Scientist: The target is a CRISPR-associated protein from Bacillota, possibly a single domain of it: MFINFSNHPSDAWGEVQLNAAMEYGDVMDVPFPAVNPYADKEEIHKVCDKYVAQIMNLNPSCVLCQGEFCVAYGVISALKKLGVKVVAACSERKSAERKVDDKIEKVSIFTFVQFREYE

The starting design is a 94-residue minibinder: GEKMTDEEAKEIKKKFKEFAKKKKYKITIKEFNLPYSRILAVTLTPNISKKEMKKELEKLLKDNFGLKSEDDGDDNFLLEKPGKPFYVIVYINK

This is the structural model for those sequences.
């Protein structure tokens, strides 16, 4: 099973990204939590261990992990020690222009490139 | 904070197994001894609606364990003792 531990729901993924994930198995979303910026170390440890257990209970073959840096680092570290492949989604940012009320606005378009494994 | 002991884990597993047997639910229990905590992952497969099973579980958890529960979504409960790094995740399957 491919576990999407991020805030980008798999329903919003383009076909290239979805197909890349499905090479590992069926995709399941585990939304990345909002992390309290006032949380102390013990609270962060609790959040990390809770999500590691939830993810491991789903028998992952690969985990996409992206979110708040301290929780993400703790979860990545624990999963890798458990022998689980953990990846990030790499995207290319491109600028585009659109016309709004006779003005040109600059917008960013993000295109998935690959999953890259954390070491 | 002290992790859940082997005796505490055994007692919690026994109570969930007795509950599942009485209600004729399927049960699977996995244990994780993680860097900061010890976790029991209890997966229950109901023979009634998920909504009805969730109501029964909420009563069981209040009446029998002295654990604080957090609603983790439609299919999950998180149970903890305040001030201790041990948790029971209750997953309602199907």
């Amino acid at each position: 099973m491919f576990i999407n531990f991020s805030n980008h729901p798999s329903d919003a993924w383009g076909e290239v990204q979805l197909n890349a994930a499905m090479e590992y198995g069926d995709v399941m979303d585990v939304p990345f939590p909002a992390v309290n910026p006032y949380a102390d170390k013990e609270e962060i440890h609790k959040v990390c261990d809770k999500y590691v257990a939830q993810i491991m209970n789903l028998n992952p073959s690969c985990v996409l992990c992206q979110g708040e840096f301290c929780v993400a680092y703790g979860v990545i570290s624990a999963l890798k020690k458990l022998g689980v492949k953990v990846v990030a989604a790499c995207s290319e940012r491109k600028s585009a222009e659109r016309k709004v009320d006779d003005k040109i606005e600059k917008v960013s378009i993000f295109t998935f490139v690959q999953f890259r494994e954390y070491e | 904070g002290e992790k859940m002991t082997d005796e505490e884990a055994k007692e919690i597993k026994k109570k969930f197994k007795e509950f599942a047997k009485k209600k004729k639910y399927k049960i699977t229990i996995k244990e994780f001894n993680l860097p900061y905590s010890r976790i029991l992952a209890v997966t229950l497969t109901p023979n009634i609606s998920k909504k009805e099973m969730k109501k029964e579980l909420e009563k069981l958890l209040k009446d029998n364990f002295g654990l604080k529960s957090e609603d983790d979504g439609d299919d999950n409960f998180l149970l903890e003792k305040p001030g201790k790094p041990f948790y029971v995740i209750v997953y309602i399957n199907k």

Where do they meet?

Colleague: Mainly along the target helix running from His45 to Leu58. The binder's first two strands lay Phe32, Leu34 and Ile39 around target Ala53, while binder Tyr36 and Ser37 make backbone hydrogen bonds to target Asp49. Every structure and effect here is a computed prediction, unconfirmed by experiment.

Scientist: What happens with S37L, I48V and K68E?

Colleague: That variant is predicted to be deleterious. Binder Ser37, on the second strand, has a side-chain hydrogen bond to target Asp49 that leucine cannot make, while the other two sit in loops without steady target contact. The variant has no reliable pose, so the cause stays unclear.

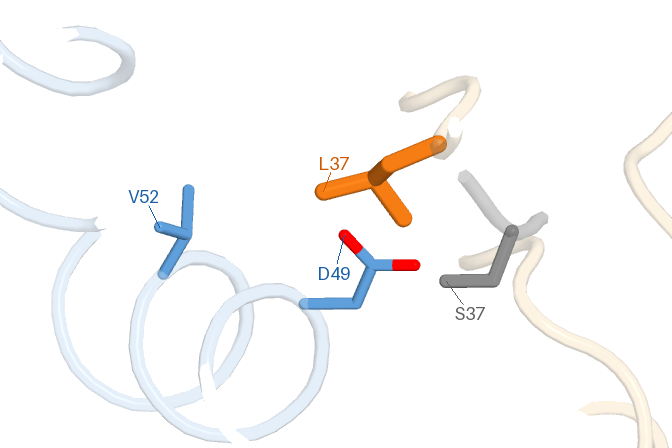
S37L beside target Asp49 and Val52, with the old side chain gray, the new one orange and target residues blue. Only one of the repeated predictions is pictured each time, with dashes for its possible hydrogen bonds; a bond that most other predictions lack is treated as absent in the text.

Scientist: And K30L, A41Q, T43D and E80Y on the starting design?

Colleague: They are predicted to be strongly deleterious. Binder Lys30 hydrogen-bonds to target Asn59, and binder Glu80 forms a salt bridge with target Lys46. Neither new side chain can keep that chemistry, and glutamine at binder position 41 might crowd target Asn57, though the new placement is uncertain.

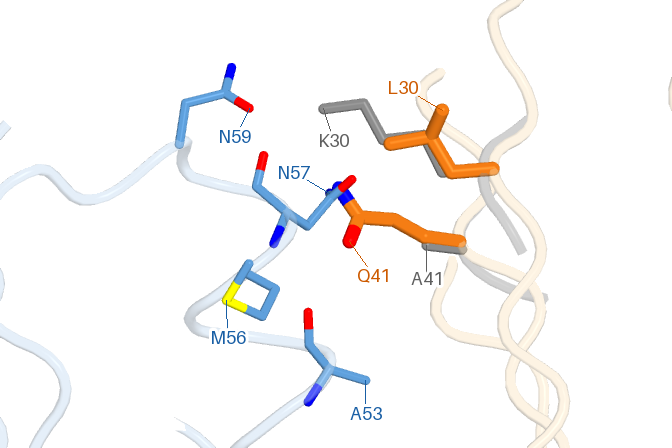
K30L and A41Q overlaid on the earlier pose, near target Ala53, Met56, Asn57 and Asn59.

Scientist: What about L34W, Y36H, S37N and I39M?

Colleague: This set is predicted to be strongly deleterious. All four original residues touch target Asp49, and binder Leu34 also rests on target Val52 and Ala53. No dependable pose emerges, but tryptophan may be too large to lie against that part of the helix.

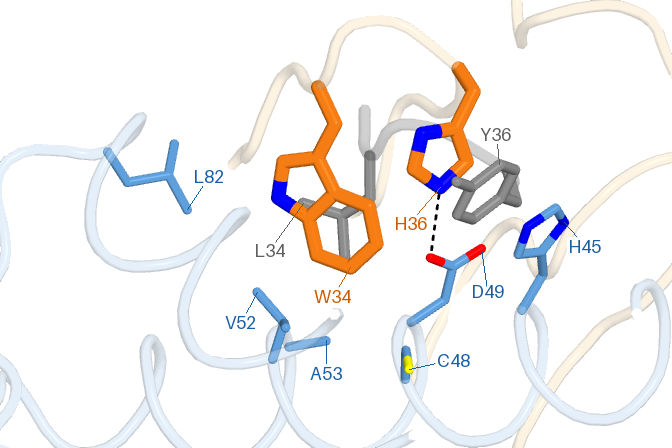
L34W and Y36H near target His45, Asp49, Val52 and Ala53.

Scientist: How does L34H fare with N76Y, L78W and Y87Q?

Colleague: It is predicted to be severely deleterious. Histidine puts a polar ring where binder Leu34 covers nonpolar surface. The binder loop residues Leu78 and Tyr87, which lean on target Lys50 and Lys46 respectively, change too. Any of these could matter, and the new contacts are unresolved.

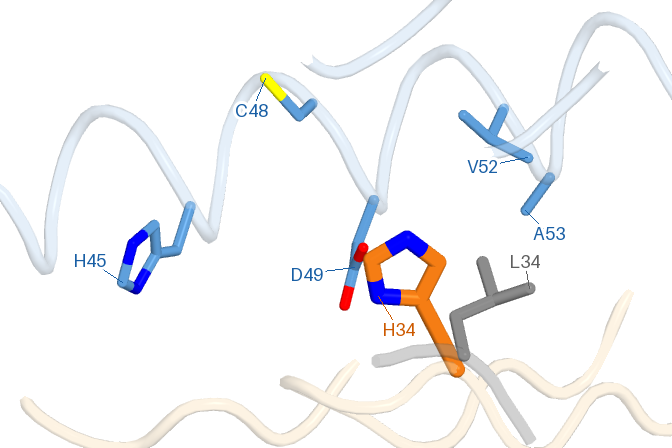
L34H overlaid on the earlier pose, near target Asp49, Val52 and Ala53.

Scientist: What do S37L, I39V, G73E and F77I do?

Colleague: Together they are predicted to be beneficial, giving a new best design so far. The pose shifts. Binder Leu37 keeps the backbone bond to target Asp49 and now also lies against target Lys46 and Lys50, whose long hydrocarbon stems plausibly suit leucine. The smaller Val39 keeps target Ala53 but leaves Asp49, Glu73 reaches target Pro33, and Ile77 has no steady contact.

Elsewhere, binder Tyr87 meets target Lys50 and binder Tyr91 meets target Gln54, while binder Glu80 loses its salt bridge. Since S37L also appears in a deleterious variant, the credit belongs to the combination.

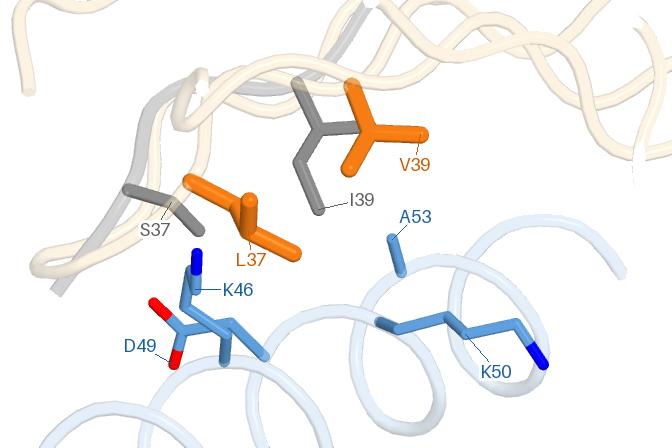
S37L and I39V with target Lys46, Asp49, Lys50 and Ala53.

Scientist: With those four carried forward, what does P35D do?

Colleague: On its own, it is predicted to be strongly deleterious. Binder Pro35 only grazes target Asp49, but it sits in the loop leading into the backbone bonds to that residue. The variant cannot be placed reliably. Aspartate may repel Asp49, or losing proline's rigidity may loosen the loop.

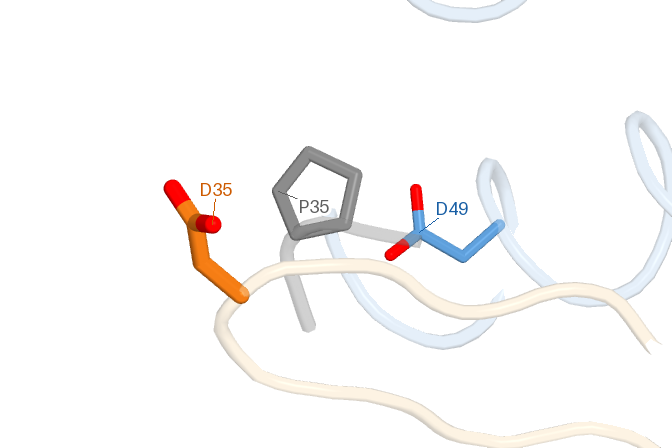
P35D overlaid on the earlier pose, beside target Asp49.

Scientist: And F32L, Y36N and Y91K?

Colleague: The trio is predicted to be highly deleterious. It strips the binder of aromatic rings: Phe32 on target Ala53, Met56 and Asn57, Tyr36 on target His45, Lys46 and Asp49, and Tyr91 on target Gln54 and Asn57. Lost packing is a likely cause, though no trustworthy pose shows it.

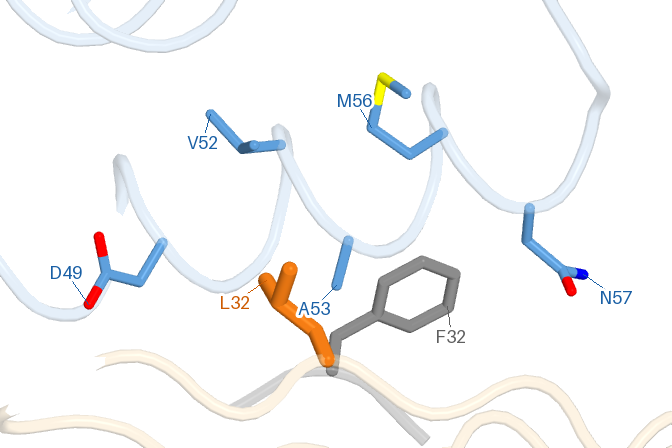
F32L overlaid on the earlier pose, near target Ala53, Met56 and Asn57.

Scientist: What comes of Y36H, E73D, Y87Q and I89K?

Colleague: These are predicted to be strongly deleterious, and leave the pose unsettled. Histidine may not reproduce binder Tyr36's packing and hydrogen bond at target His45. Near target Lys50, the binder also gives up the Tyr87 ring and gains a potentially repulsive lysine.

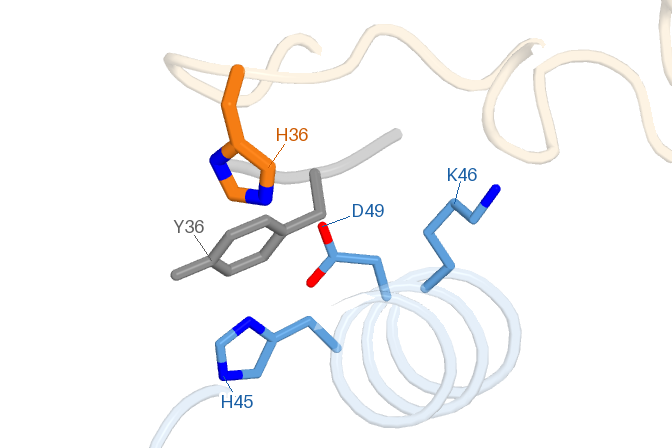
Y36H overlaid on the earlier pose, with target His45, Lys46 and Asp49.

Scientist: How about P35Y, T43H, D74Y and I89E?

Colleague: That combination is predicted to be severely deleterious. It replaces binder Asp74, a third-strand residue hydrogen-bonded to target Gln54, along with the loop proline and two marginal contacts. Either that bond or the loop's shape could matter, but the resulting geometry is too uncertain to tell.

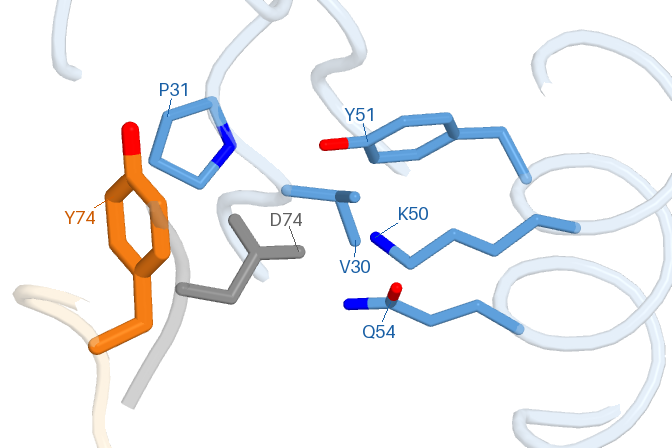
D74Y overlaid on the earlier pose, near target Lys50, Tyr51 and Gln54.

Scientist: What is the effect of Y36L, L37D, N76H and L78D?

Colleague: It is predicted to be strongly deleterious. The binder loses the Tyr36 ring beside target His45, and Leu37 becomes an acid right where its backbone bonds to target Asp49. Charge repulsion is a reasonable inference, although no clear pose is available.

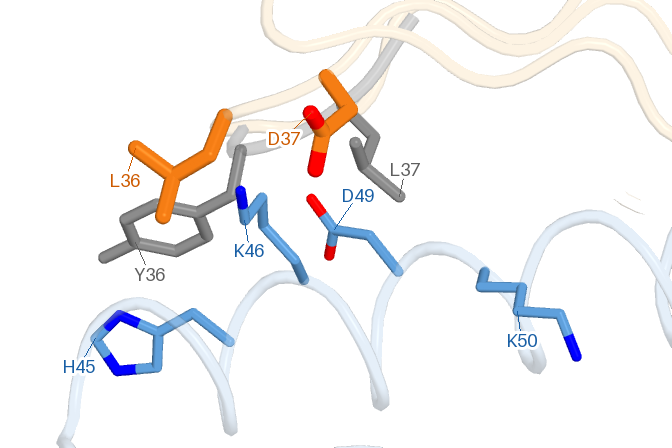
Y36L and L37D overlaid on the earlier pose, with target His45, Lys46, Asp49 and Lys50.

Scientist: And F32I, I89L and Y91Q?

Colleague: This variant is predicted to be highly deleterious, with no convincing placement. Binder Phe32 and Tyr91, on the first and fourth strands, both touch target Asn57. Branched isoleucine and flexible glutamine may cover the helix less well than flat rings do.

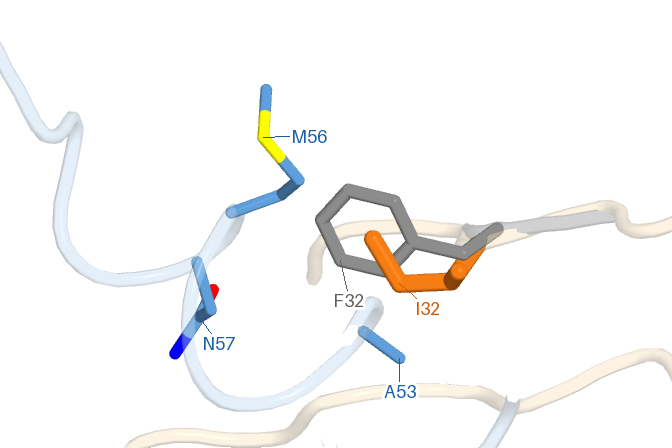
F32I overlaid on the earlier pose, with target Ala53, Met56 and Asn57.

Scientist: What does E73H do alone?

Colleague: The replacement is predicted to be deleterious. Binder Glu73, on the third strand, rests against target Pro33, whereas histidine finds no steady partner. Glutamate's reach or charge seems to suit this position better.

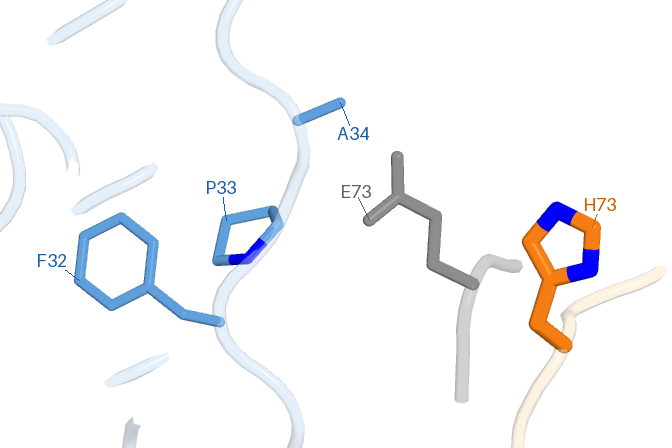
E73H near target Phe32, Pro33 and Ala34.

Scientist: What about L34F, L37S and P82S?

Colleague: They are predicted to be strongly deleterious. Serine cannot match binder Leu37's nonpolar surface against the target lysines, and phenylalanine may crowd target Val52 and Ala53. Binder Pro82 has no steady contact to lose. The new pose is doubtful, so these remain inferences.

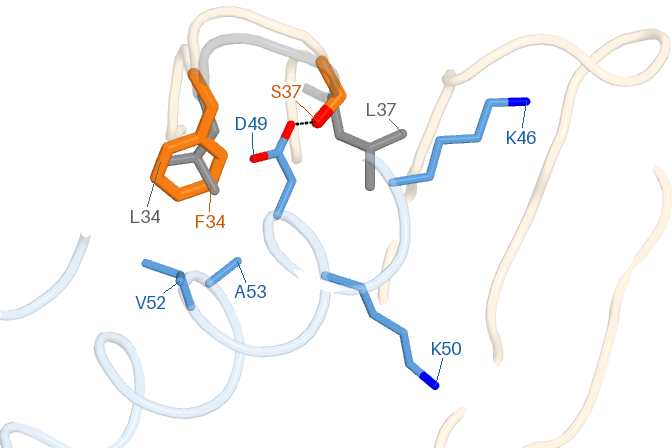
L34F and L37S with target Lys46, Asp49, Lys50, Val52 and Ala53.

Scientist: How does D72V fare?

Colleague: It is predicted to be beneficial and joins the best design so far. Binder Asp72, on the third strand, forms a salt bridge with target Lys50, while valine makes no lasting contact. The pose shifts, and binder Tyr91 gains a hydrogen bond to target Asn57. Binder Lys30 loses its packing on target Asn57 and its bond to Asn59, and binder Tyr87 leaves target Lys50. The new seating may be better overall, but the contacts alone do not explain the gain.

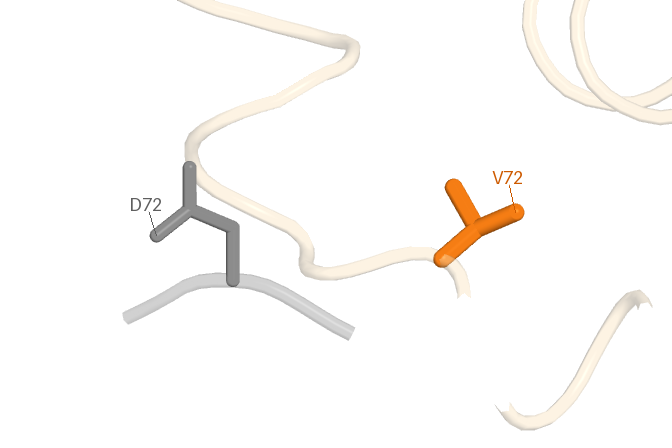
D72V with the old binder overlaid on the new pose and no target residue close enough to draw.

Scientist: And F32V, Y36L, L37Y and N76Y?

Colleague: The set is predicted to be severely deleterious. The binder loses its rings at positions 32 and 36, at opposite ends of the helix, while a bulky tyrosine replaces Leu37 beside target Asp49. Lost packing and crowding are both plausible, with no reliable pose to separate them.

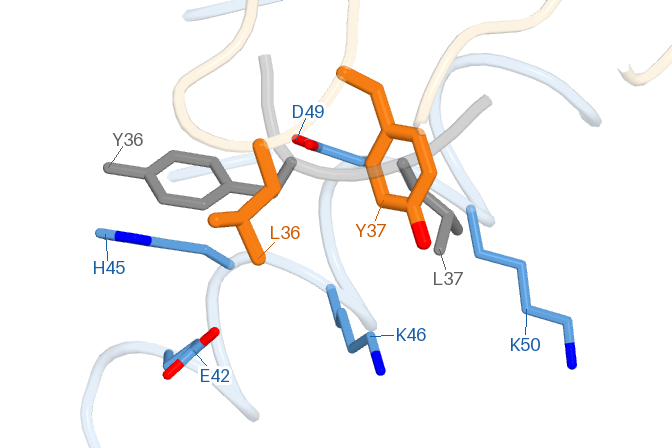
L37Y and Y36L near target His45, Lys46, Asp49 and Lys50.

Scientist: What happens with E31D, D75V and N76G?

Colleague: These are predicted to be beneficial, and all three are carried forward. Binder Asn76 only brushes target Gln54, and none of the new residues holds a target contact. Binder Leu37 also stops packing against target Asp49. The contacts offer no explanation, although glycine might ease the turn after the third strand.

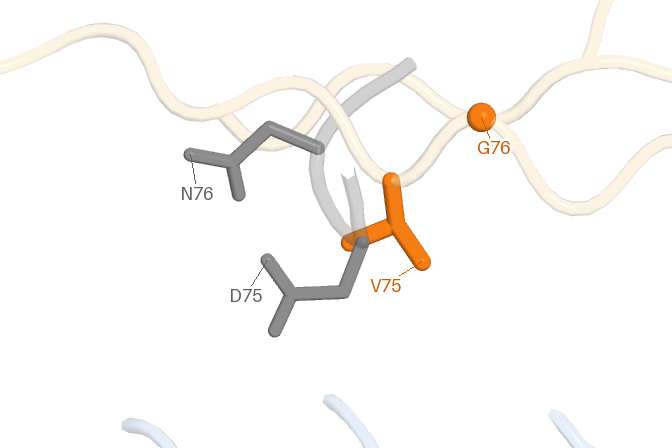
N76G and D75V with the old binder overlaid on the new pose and no target residue within drawing range.

Scientist: What about K30R, L37S, L79W and Y91F?

Colleague: This variant is predicted to be strongly deleterious. Binder Arg30 adds hydrogen bonds to target Asn59 and the Met56 backbone. However, Ser37 lacks leucine's contact with target Lys50, and Phe91 leaves target Gln54 and Asn57 for Lys46. Binder Tyr36 comes off that lysine, and the salt bridge that binder Glu73 by now makes with target Lys50 disappears. The losses apparently outweigh the added bonds.

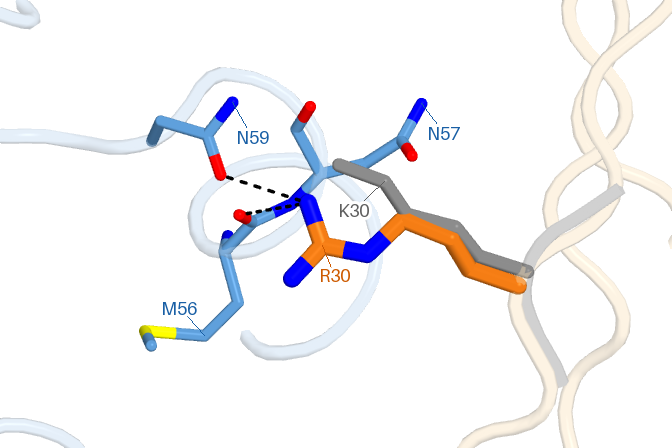
K30R with target Met56, Asn57 and Asn59.

Scientist: And Y91F by itself?

Colleague: It is predicted to be deleterious. Binder Tyr91 lies against target Gln54 and Asn57 and hydrogen-bonds to the latter. Phenylalanine keeps none of this, although binder Leu37 regains packing on target Asp49. Only the hydroxyl is removed, which suggests that it holds the ring against these polar residues.

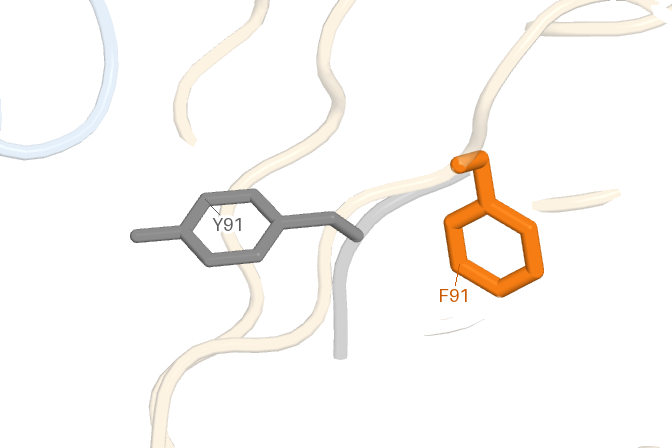
Y91F with the old binder overlaid on the new pose and no target residue near enough to show.

Scientist: Which design is best overall?

Colleague: The one carrying E31D, S37L, I39V, D72V, G73E, D75V, N76G and F77I. It is predicted to be far better than the start, with a confidently modelled interface: GEKMTDEEAKEIKKKFKEFAKKKKYKITIKDFNLPYLRVLAVTLTPNISKKEMKKELEKLLKDNFGLKSEDVEDVGILLEKPGKPFYVIVYINK

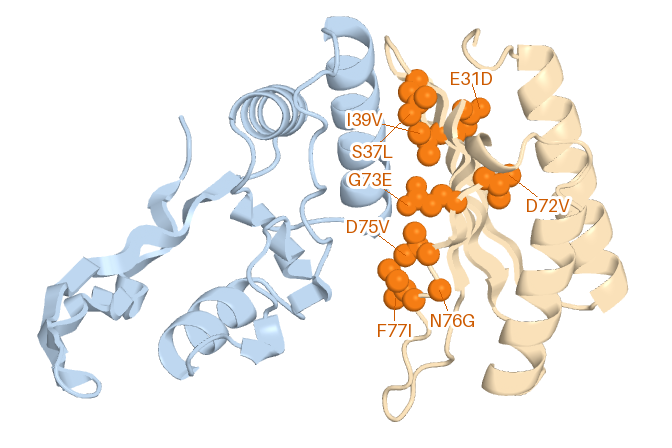
The final complex, with the target pale blue, the binder pale orange and side chains that differ from the start as orange spheres.

Scientist: So what does this target want from a binder?

Colleague: The predictions favor a nonpolar sheet face over target Ala53, supplied by binder Phe32, Leu34 and Val39. They favor backbone hydrogen bonds to target Asp49 from binder positions 36 and 37, with tyrosine at 36 against target His45 and Lys46, and leucine at 37 against target Lys50. Around that core, single replacements support proline at binder position 35, valine over aspartate at 72, glutamate at 73, which ends up paired with target Lys50, and tyrosine at 91 for target Asn57.

They disfavor acidic side chains beside target Asp49, bulky or polar rings at binder position 34, and replacing Phe32 or Tyr36, though most of that evidence comes from combined replacements. An extra hydrogen bond or salt bridge does not by itself make a design better in these predictions.